User: The target is a bacterial thioesterase domain-containing protein: MTAPDAPLSTDTLQACLSDWFAPWVQALGLRVESFQTDEVVLRLPQNDQLARIGGMVCGQAMMAAADTAMVLAIVTRLGTRRPMTTVQQNSSFLKPLSNQDALVTARVVRAGKNLVFGEIDIAGADDGKSVCRASTTYALL
The starting minibinder is: DKYDFYGATFRIKSRKIEKDIYRVDVEIEDKNGKKLYFRFDMDVKKYYDGYKLDFINEKLLKFLQ

Structure prediction before any mutation:
Amino acid sequence: MTAPDAPLSTDTLQACLSDWFAPWVQALGLRVESFQTDEVVLRLPQNDQLARIGGMVCGQAMMAAADTAMVLAIVTRLGTRRPMTTVQQNSSFLKPLSNQDALVTARVVRAGKNLVFGEIDIAGADDGKSVCRASTTYALL
Amino acid sequence: DKYDFYGATFRIKSRKIEKDIYRVDVEIEDKNGKKLYFRFDMDVKKYYDGYKLDFINEKLLKFLQ
Repeated sequence: MTAPDAPLSTDTLQACLSDWFAPWVQALGLRVESFQTDEVVLRLPQNDQLARIGGMVCGQAMMAAADTAMVLAIVTRLGTRRPMTTVQQNSSFLKPLSNQDALVTARVVRAGKNLVFGEIDIAGADDGKSVCRASTTYALL
Repeated sequence: DKYDFYGATFRIKSRKIEKDIYRVDVEIEDKNGKKLYFRFDMDVKKYYDGYKLDFINEKLLKFLQ
């Protein structure tokens, strides 16, 4: 949790990426590109497997990045980490990602006492073209 | 042939079925409308709440290998 004594920063969010998530998610090398209240953009670095069109690993990496970005976006809304679980996620893979980093934008659309609704877009960092879109619902526990 | 994620949709739903146990249903629909389904139960005490989707992604990997 980023403390109330220090404002949120890319460094504090980056530290969460190194601490809160499973080792295989950490291995994706996600970087905080930017954030504001209710929105986080993560960079998913290009690598040989992710650069290949249509691979299952690429799709799983995108889903993991989307979830990670959404967790951080919820932190920007709440100011703290809370236990949560996915109630629903619909992800559509629109087109292959070609030889470039991906930018994962996660946004809190609506947050109630117990439910958070989010939207996620994953786009090529160089061409700006969307490759995956998702809608999510998280339960705050 | 390998699964081609181009044009695919993943639909994941979970629901609490017991204290600390969630049932997860996953539907994957490819670009041709062909669907795959699987289901598993998740003990949230074993898998800390902040990492539940990490667990789901690991199950997807094992299922689709």
Where is the site?

Model: It spans the target's M84–F93 strand, helical residues including W24, M63 and D67, and nearby loops. All structures and binding effects here come from computation, not experiment. Each mutant is compared with the template, the best binder so far.

User: The starting binder has no reliable placement, so its contacts are unknown. Quick check on N57G, L60A and L64K in its helix: gain, loss, or wash?

Model: A predicted loss. The mutant also lacks a reliable placement, so contacts cannot explain it.

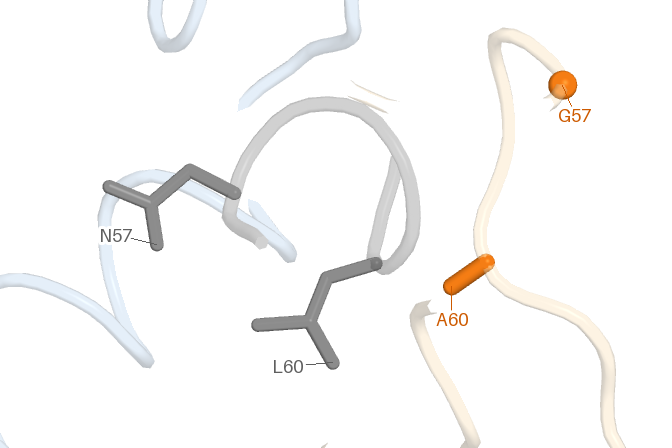
N57G and L60A, with no target residue close enough to draw; close-ups show old side chains gray, new ones orange and target residues blue. The close-ups each come from a single predicted structure, whose polar contacts are dashed; the text counts only contacts that most of the models share.

User: With only Y3F in a loop and L64I in the helix, would binding stay the same?

Model: No, it is predicted to decrease. Both substitutions are conservative, and the docking remains uncertain.

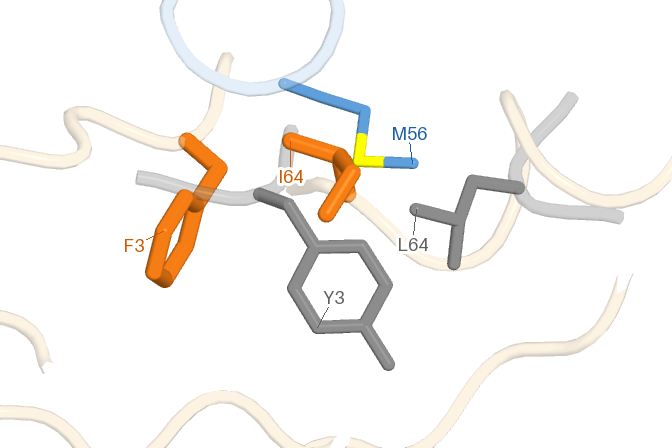
Y3F and L64I, with target M56.

User: Are T9Y in the first strand, plus E58M and L60V in the helix, likely to be harmful?

Model: Yes, harmful in the prediction. Again there is no trustworthy interface to interpret, and the starting binder remains the template.

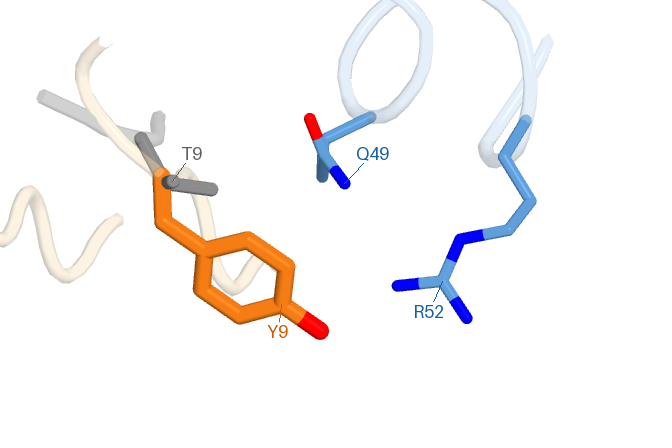
T9Y, with target Q49 and R52.

User: What about F5Y in the loop, K13A in the strand and L53F in the helix: gain, loss, or wash?

Model: A predicted gain, and all three enter the template. The binder now docks convincingly. Y5 rests against target G55, G59, M62 and F93, while A13 grazes target V87 and Q88, and F53 grazes target D67 and T86. The binder's first strand pairs with the target's, extending the sheet. Y5 looks like an anchor, though no substitution is isolated.

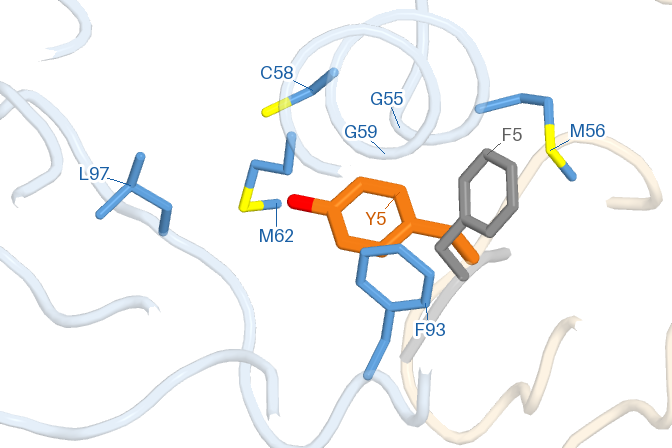
F5Y, with target G55, G59, M62 and F93.

User: Y5 occupies that patch, while G7 and I12 make backbone hydrogen bonds to target F93 and Q89. Would Y5W, G7N and I12V leave binding unchanged?

Model: No, predicted binding falls sharply and the docking becomes unreliable. Tryptophan may be too large, or asparagine may crowd a place where glycine lets the backbones approach.

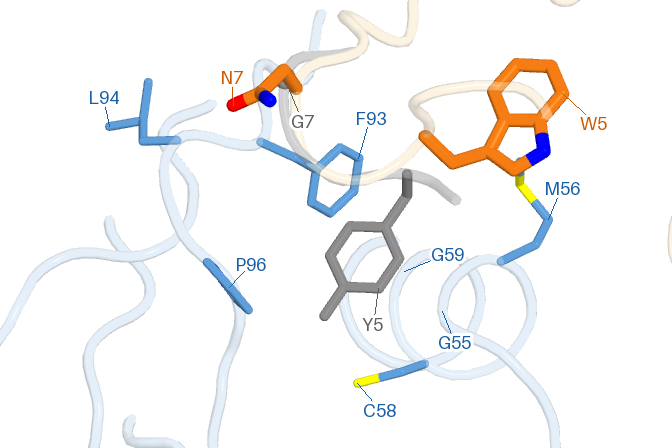
Y5W and G7N, with target G59, F93, L94 and P96.

User: F10 touches target M56, M63 and F93 and pairs with S91. I12 pairs with target Q89, and G50 has no steady partner. Are F10M, I12A and G50S likely to hurt?

Model: Yes, badly, by prediction, and no dependable placement survives. Backbone bonds need no particular side chain, but methionine and alanine may hold the strand in shape less well.

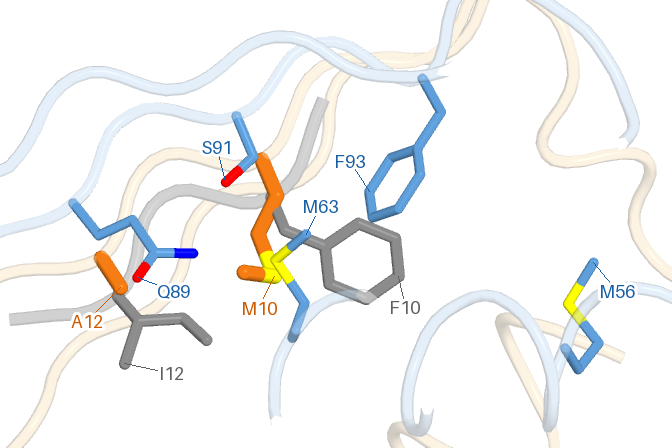
F10M and I12A, with target M63, Q89, S91 and F93.

User: R11 lies against target N90, Y51 against W20, F21 and V71, and D54 against W24. R11Q, Y51L and D54K: gain, loss, or wash?

Model: A large predicted loss, with the binding mode now uncertain. Leucine may cover the target's aromatic patch less well than tyrosine, though the other substitutions could contribute.

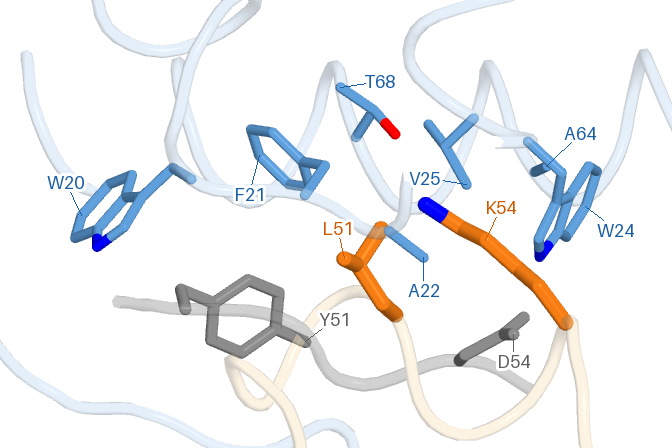
Y51L and D54K, with target W20, F21 and W24.

User: F10 sits against target M56, M63 and F93, while F55 has no steady contact. With only F10V and F55Y, would binding stay the same?

Model: No, it is predicted to increase, and both are carried forward. V10 keeps target M63, F93 and the S91 backbone bond, and Y5 adds target Q60. Branched valine suits a strand and may seat it better. Y55 makes no lasting contact, but could act indirectly.

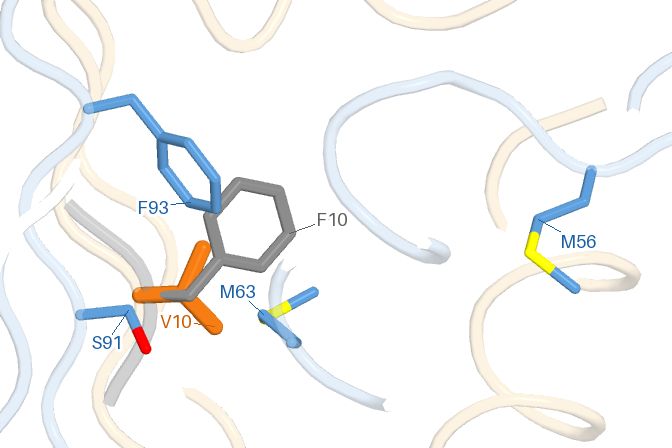
F10V, with target M56, M63, S91 and F93.

User: A13 brushes target V87 and Q88. D54 touches target A22 and V25, near the like-charged D67, and L61 meets target M56 and Q60. Are A13D, D54L and L61K harmful?

Model: Yes, likely harmful in the model. D13 hydrogen-bonds to target Q88, but L54 only skims Q60 and A64, and K61 disengages. The binder shifts, separating Y5 from target Q60 and M63, and Y6 from L94. Those losses may outweigh removing the charge repulsion.

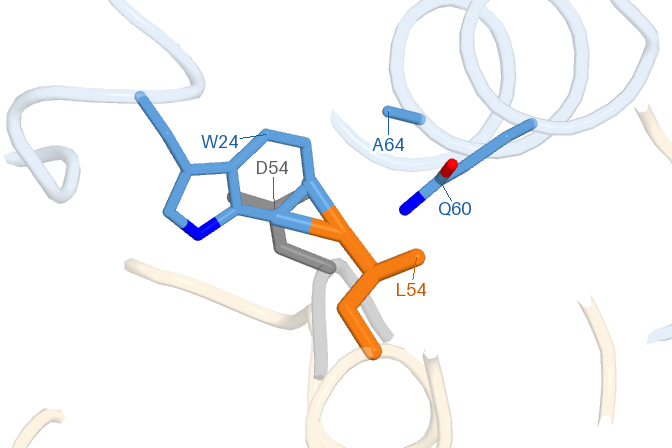
D54L, with target W24, Q60 and A64.

User: I12 pairs with target Q89, F53 touches M63, D67 and Q89, and E58 has no steady partner. I12Q, F53N and E58L: gain, loss, or wash?

Model: A large predicted loss. Q12 keeps the backbone bond and L58 stays unengaged. N53 touches target D67 and hydrogen-bonds to T86 but leaves M63, while Y5 and Y6 again lose contacts. A small polar group probably cannot replace the ring's nonpolar surface.

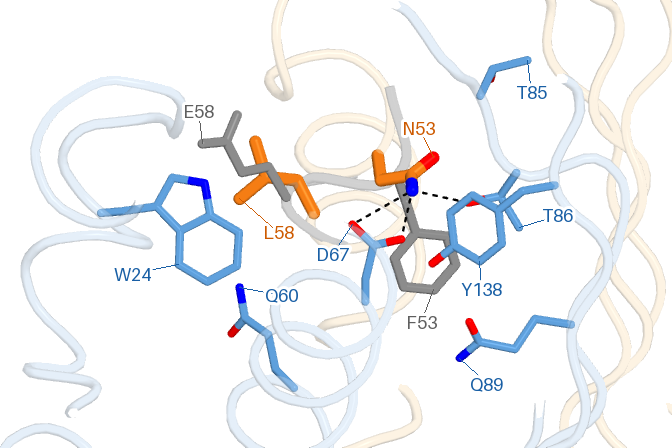
F53N and E58L, with target D67, T86 and Q89.

User: Y55 and E58 lack steady contacts, and L60 grazes target Q60 and M63. Would Y55G, E58F and L60E leave binding as it is?

Model: No, it is expected to drop steeply. F58 reaches target M56 and M63, but G55 and E60 hold nothing, and the shifted binder loses contacts from Y5 and L61. Glycine may loosen the helix.

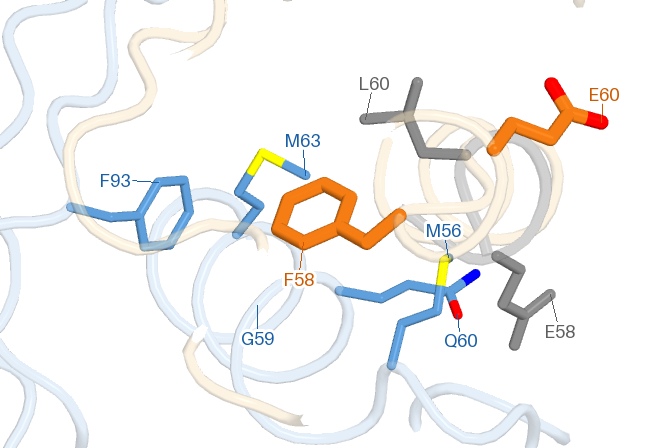
E58F and L60E, with target M56, Q60 and M63.

User: K2 brushes target A51 and M56, D49 brushes R81 and P83, and K52 hydrogen-bonds to T85. Are K2R, D49M and K52Y likely to be harmful?

Model: No, they are predicted to help, and all join the template. R2 and Y52 have no steady partners, but M49 lies against target T86. The binder shifts, bringing V44 onto target T85 and L141, and Y48 onto V71. This nonpolar contact plausibly outweighs the lost hydrogen bonds and Y5 contacts.

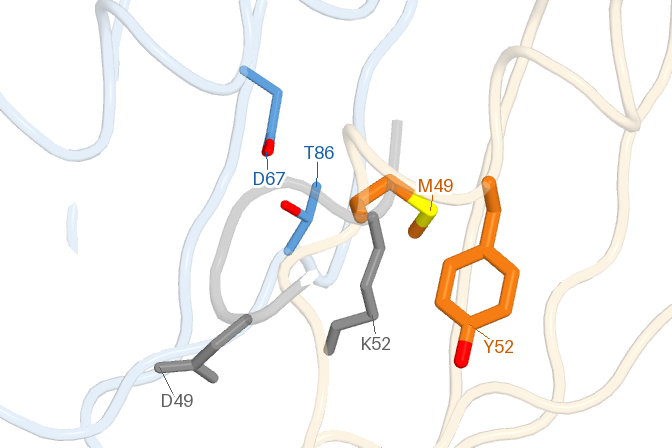
D49M and K52Y, with target D67 and T86.

User: Y6 covers target L94, K95 and P96, and L64 has no steady contact. Y6N and L64F: gain, loss, or wash?

Model: A large predicted loss, with no credible docking. Asparagine may be too small and polar for that loop, though F64 could also disturb the binder.

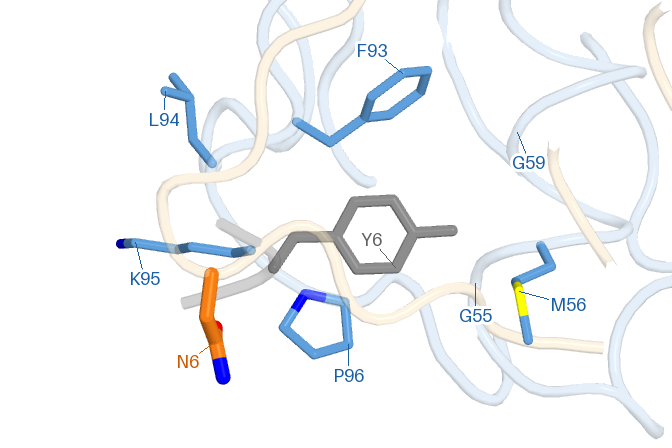
Y6N, with target L94, K95 and P96.

User: Y22, in the binder's second strand, touches target T85. With Y6I at that same loop contact, plus Y22L, would binding stay the same?

Model: No, predicted binding decreases greatly. I6 keeps target K95 and P96, but L22 hardly reaches T85. V44, Y48 and M49 lose target L141, F21 and T86 respectively, suggesting the Y22 ring supports this end of the interface.

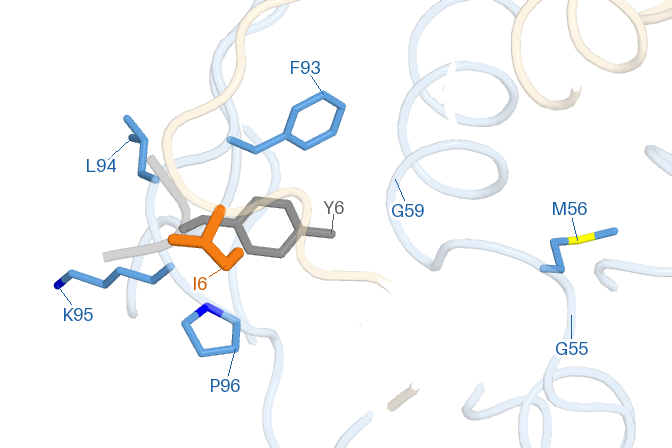
Y6I, with target L94, K95 and P96.

User: L60 has no steady contact, and L61 touches target I53. Is Y6I harmful alongside L60I and L61T?

Model: No, the set is predicted to be beneficial and becomes the template. I6 again meets target K95 and P96, and T9 regains a hydrogen bond to target S92. I60 and T61 have no steady partners, so the gain's source is unclear. Isoleucine is evidently tolerated, which points to Y22L in the previous loss.

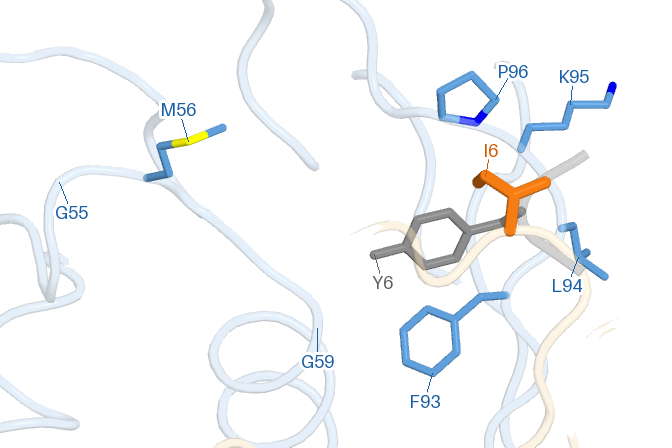
Y6I, with target L94, K95 and P96.

User: R2 skims target M56, and V44 rests on T85 and L141. R2D and V44E: gain, loss, or wash?

Model: A large predicted loss. D2 touches target V57, but E44 lets go, and Y48 loses target F21 and V71 despite new contacts from Y47. A carboxylate probably suits the largely nonpolar T85–L141 patch poorly.

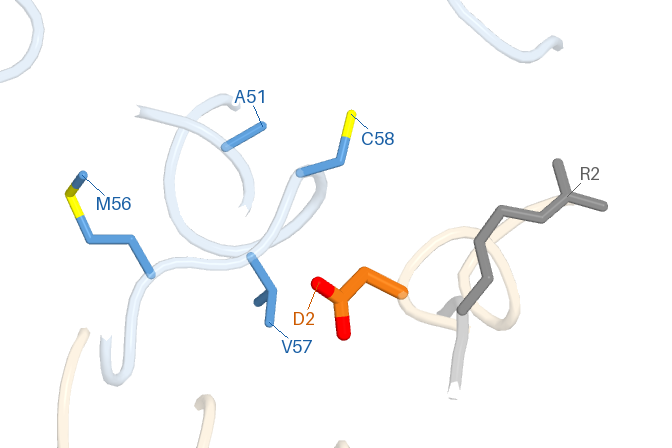
R2D, with target A51, M56 and V57.

User: V10 touches target M63 and pairs with S91, and M49 touches T86. Y48 contacts target W20, F21, V71 and M84 and hydrogen-bonds to R81. Would V10F, Y48G and M49S leave binding unchanged?

Model: No, it is predicted to fall heavily, and the placement becomes doubtful. An earlier template docks with F10, so stripping the side chains at 48 and 49 is the likelier cause.

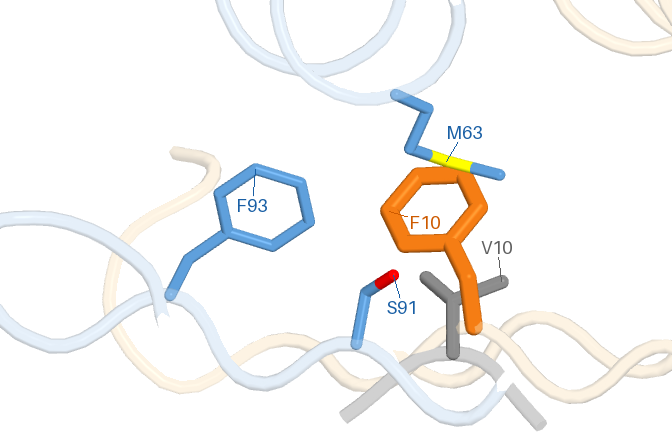
V10F, with target M63, S91 and F93.

User: V44 touches target T85 and L141, F53 sits among W24, M63, A64 and Q89, and N57 meets Q60. Are V44L, F53W and N57Q likely to hurt?

Model: Yes, severely in the prediction. L44 disengages, W53 trades target A64 and Q89 for Q60, and Q57 keeps Q60. Some contacts appear elsewhere, but Y22 loses target T85 and Y48 loses F21. The larger side chains may pry apart a snug fit.

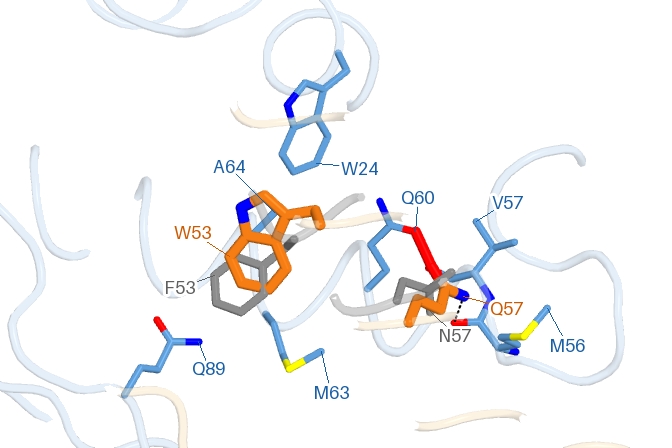
F53W and N57Q, with target W24, Q60, M63 and A64.

User: Which design comes out best?

Model: The template carrying K2R, F5Y, Y6I, F10V, K13A, D49M, K52Y, L53F, F55Y, L60I and L61T. It has a confidently modelled interface and is predicted to bind far better than the start.

Its sequence is: DRYDYIGATVRIASRKIEKDIYRVDVEIEDKNGKKLYFRFDMDVKKYYMGYYFDYINEKITKFLQ

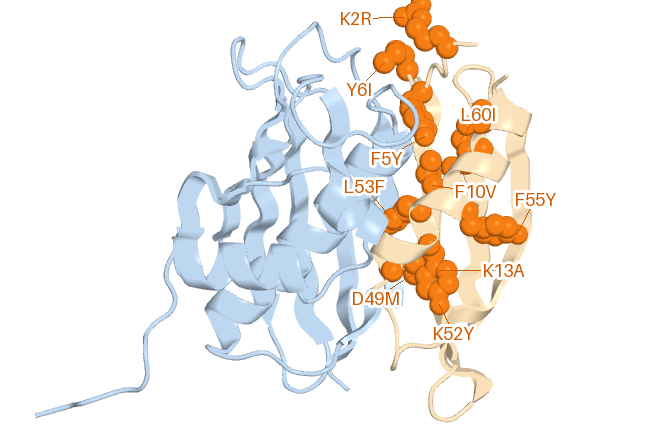
The final complex, with the target pale blue, the binder pale orange and side chains that differ from the start as orange spheres.

User: What does this target want from a binder?

Model: The predictions favor a strand, binder G7 to S14, pairing with target V87–F93, with glycine at 7 and branched residues at 10 and 12. At one end, they favor Y5 against target G59, M63 and F93, and a hydrophobic residue at 6 against K95 and P96. At the other, they favor Y22 and compact V44 at target T85, M49 at T86, and aromatic Y48 in the W20, F21 and V71 patch. From the helix, F53 fits between target W24 and M63.

They disfavor tryptophan at 5 or 53, asparagine at 6 or 53, charge or extra bulk at 44, and shrinking Y22, Y48 or Y51. Because substitutions come in groups, these single-position preferences remain inferences.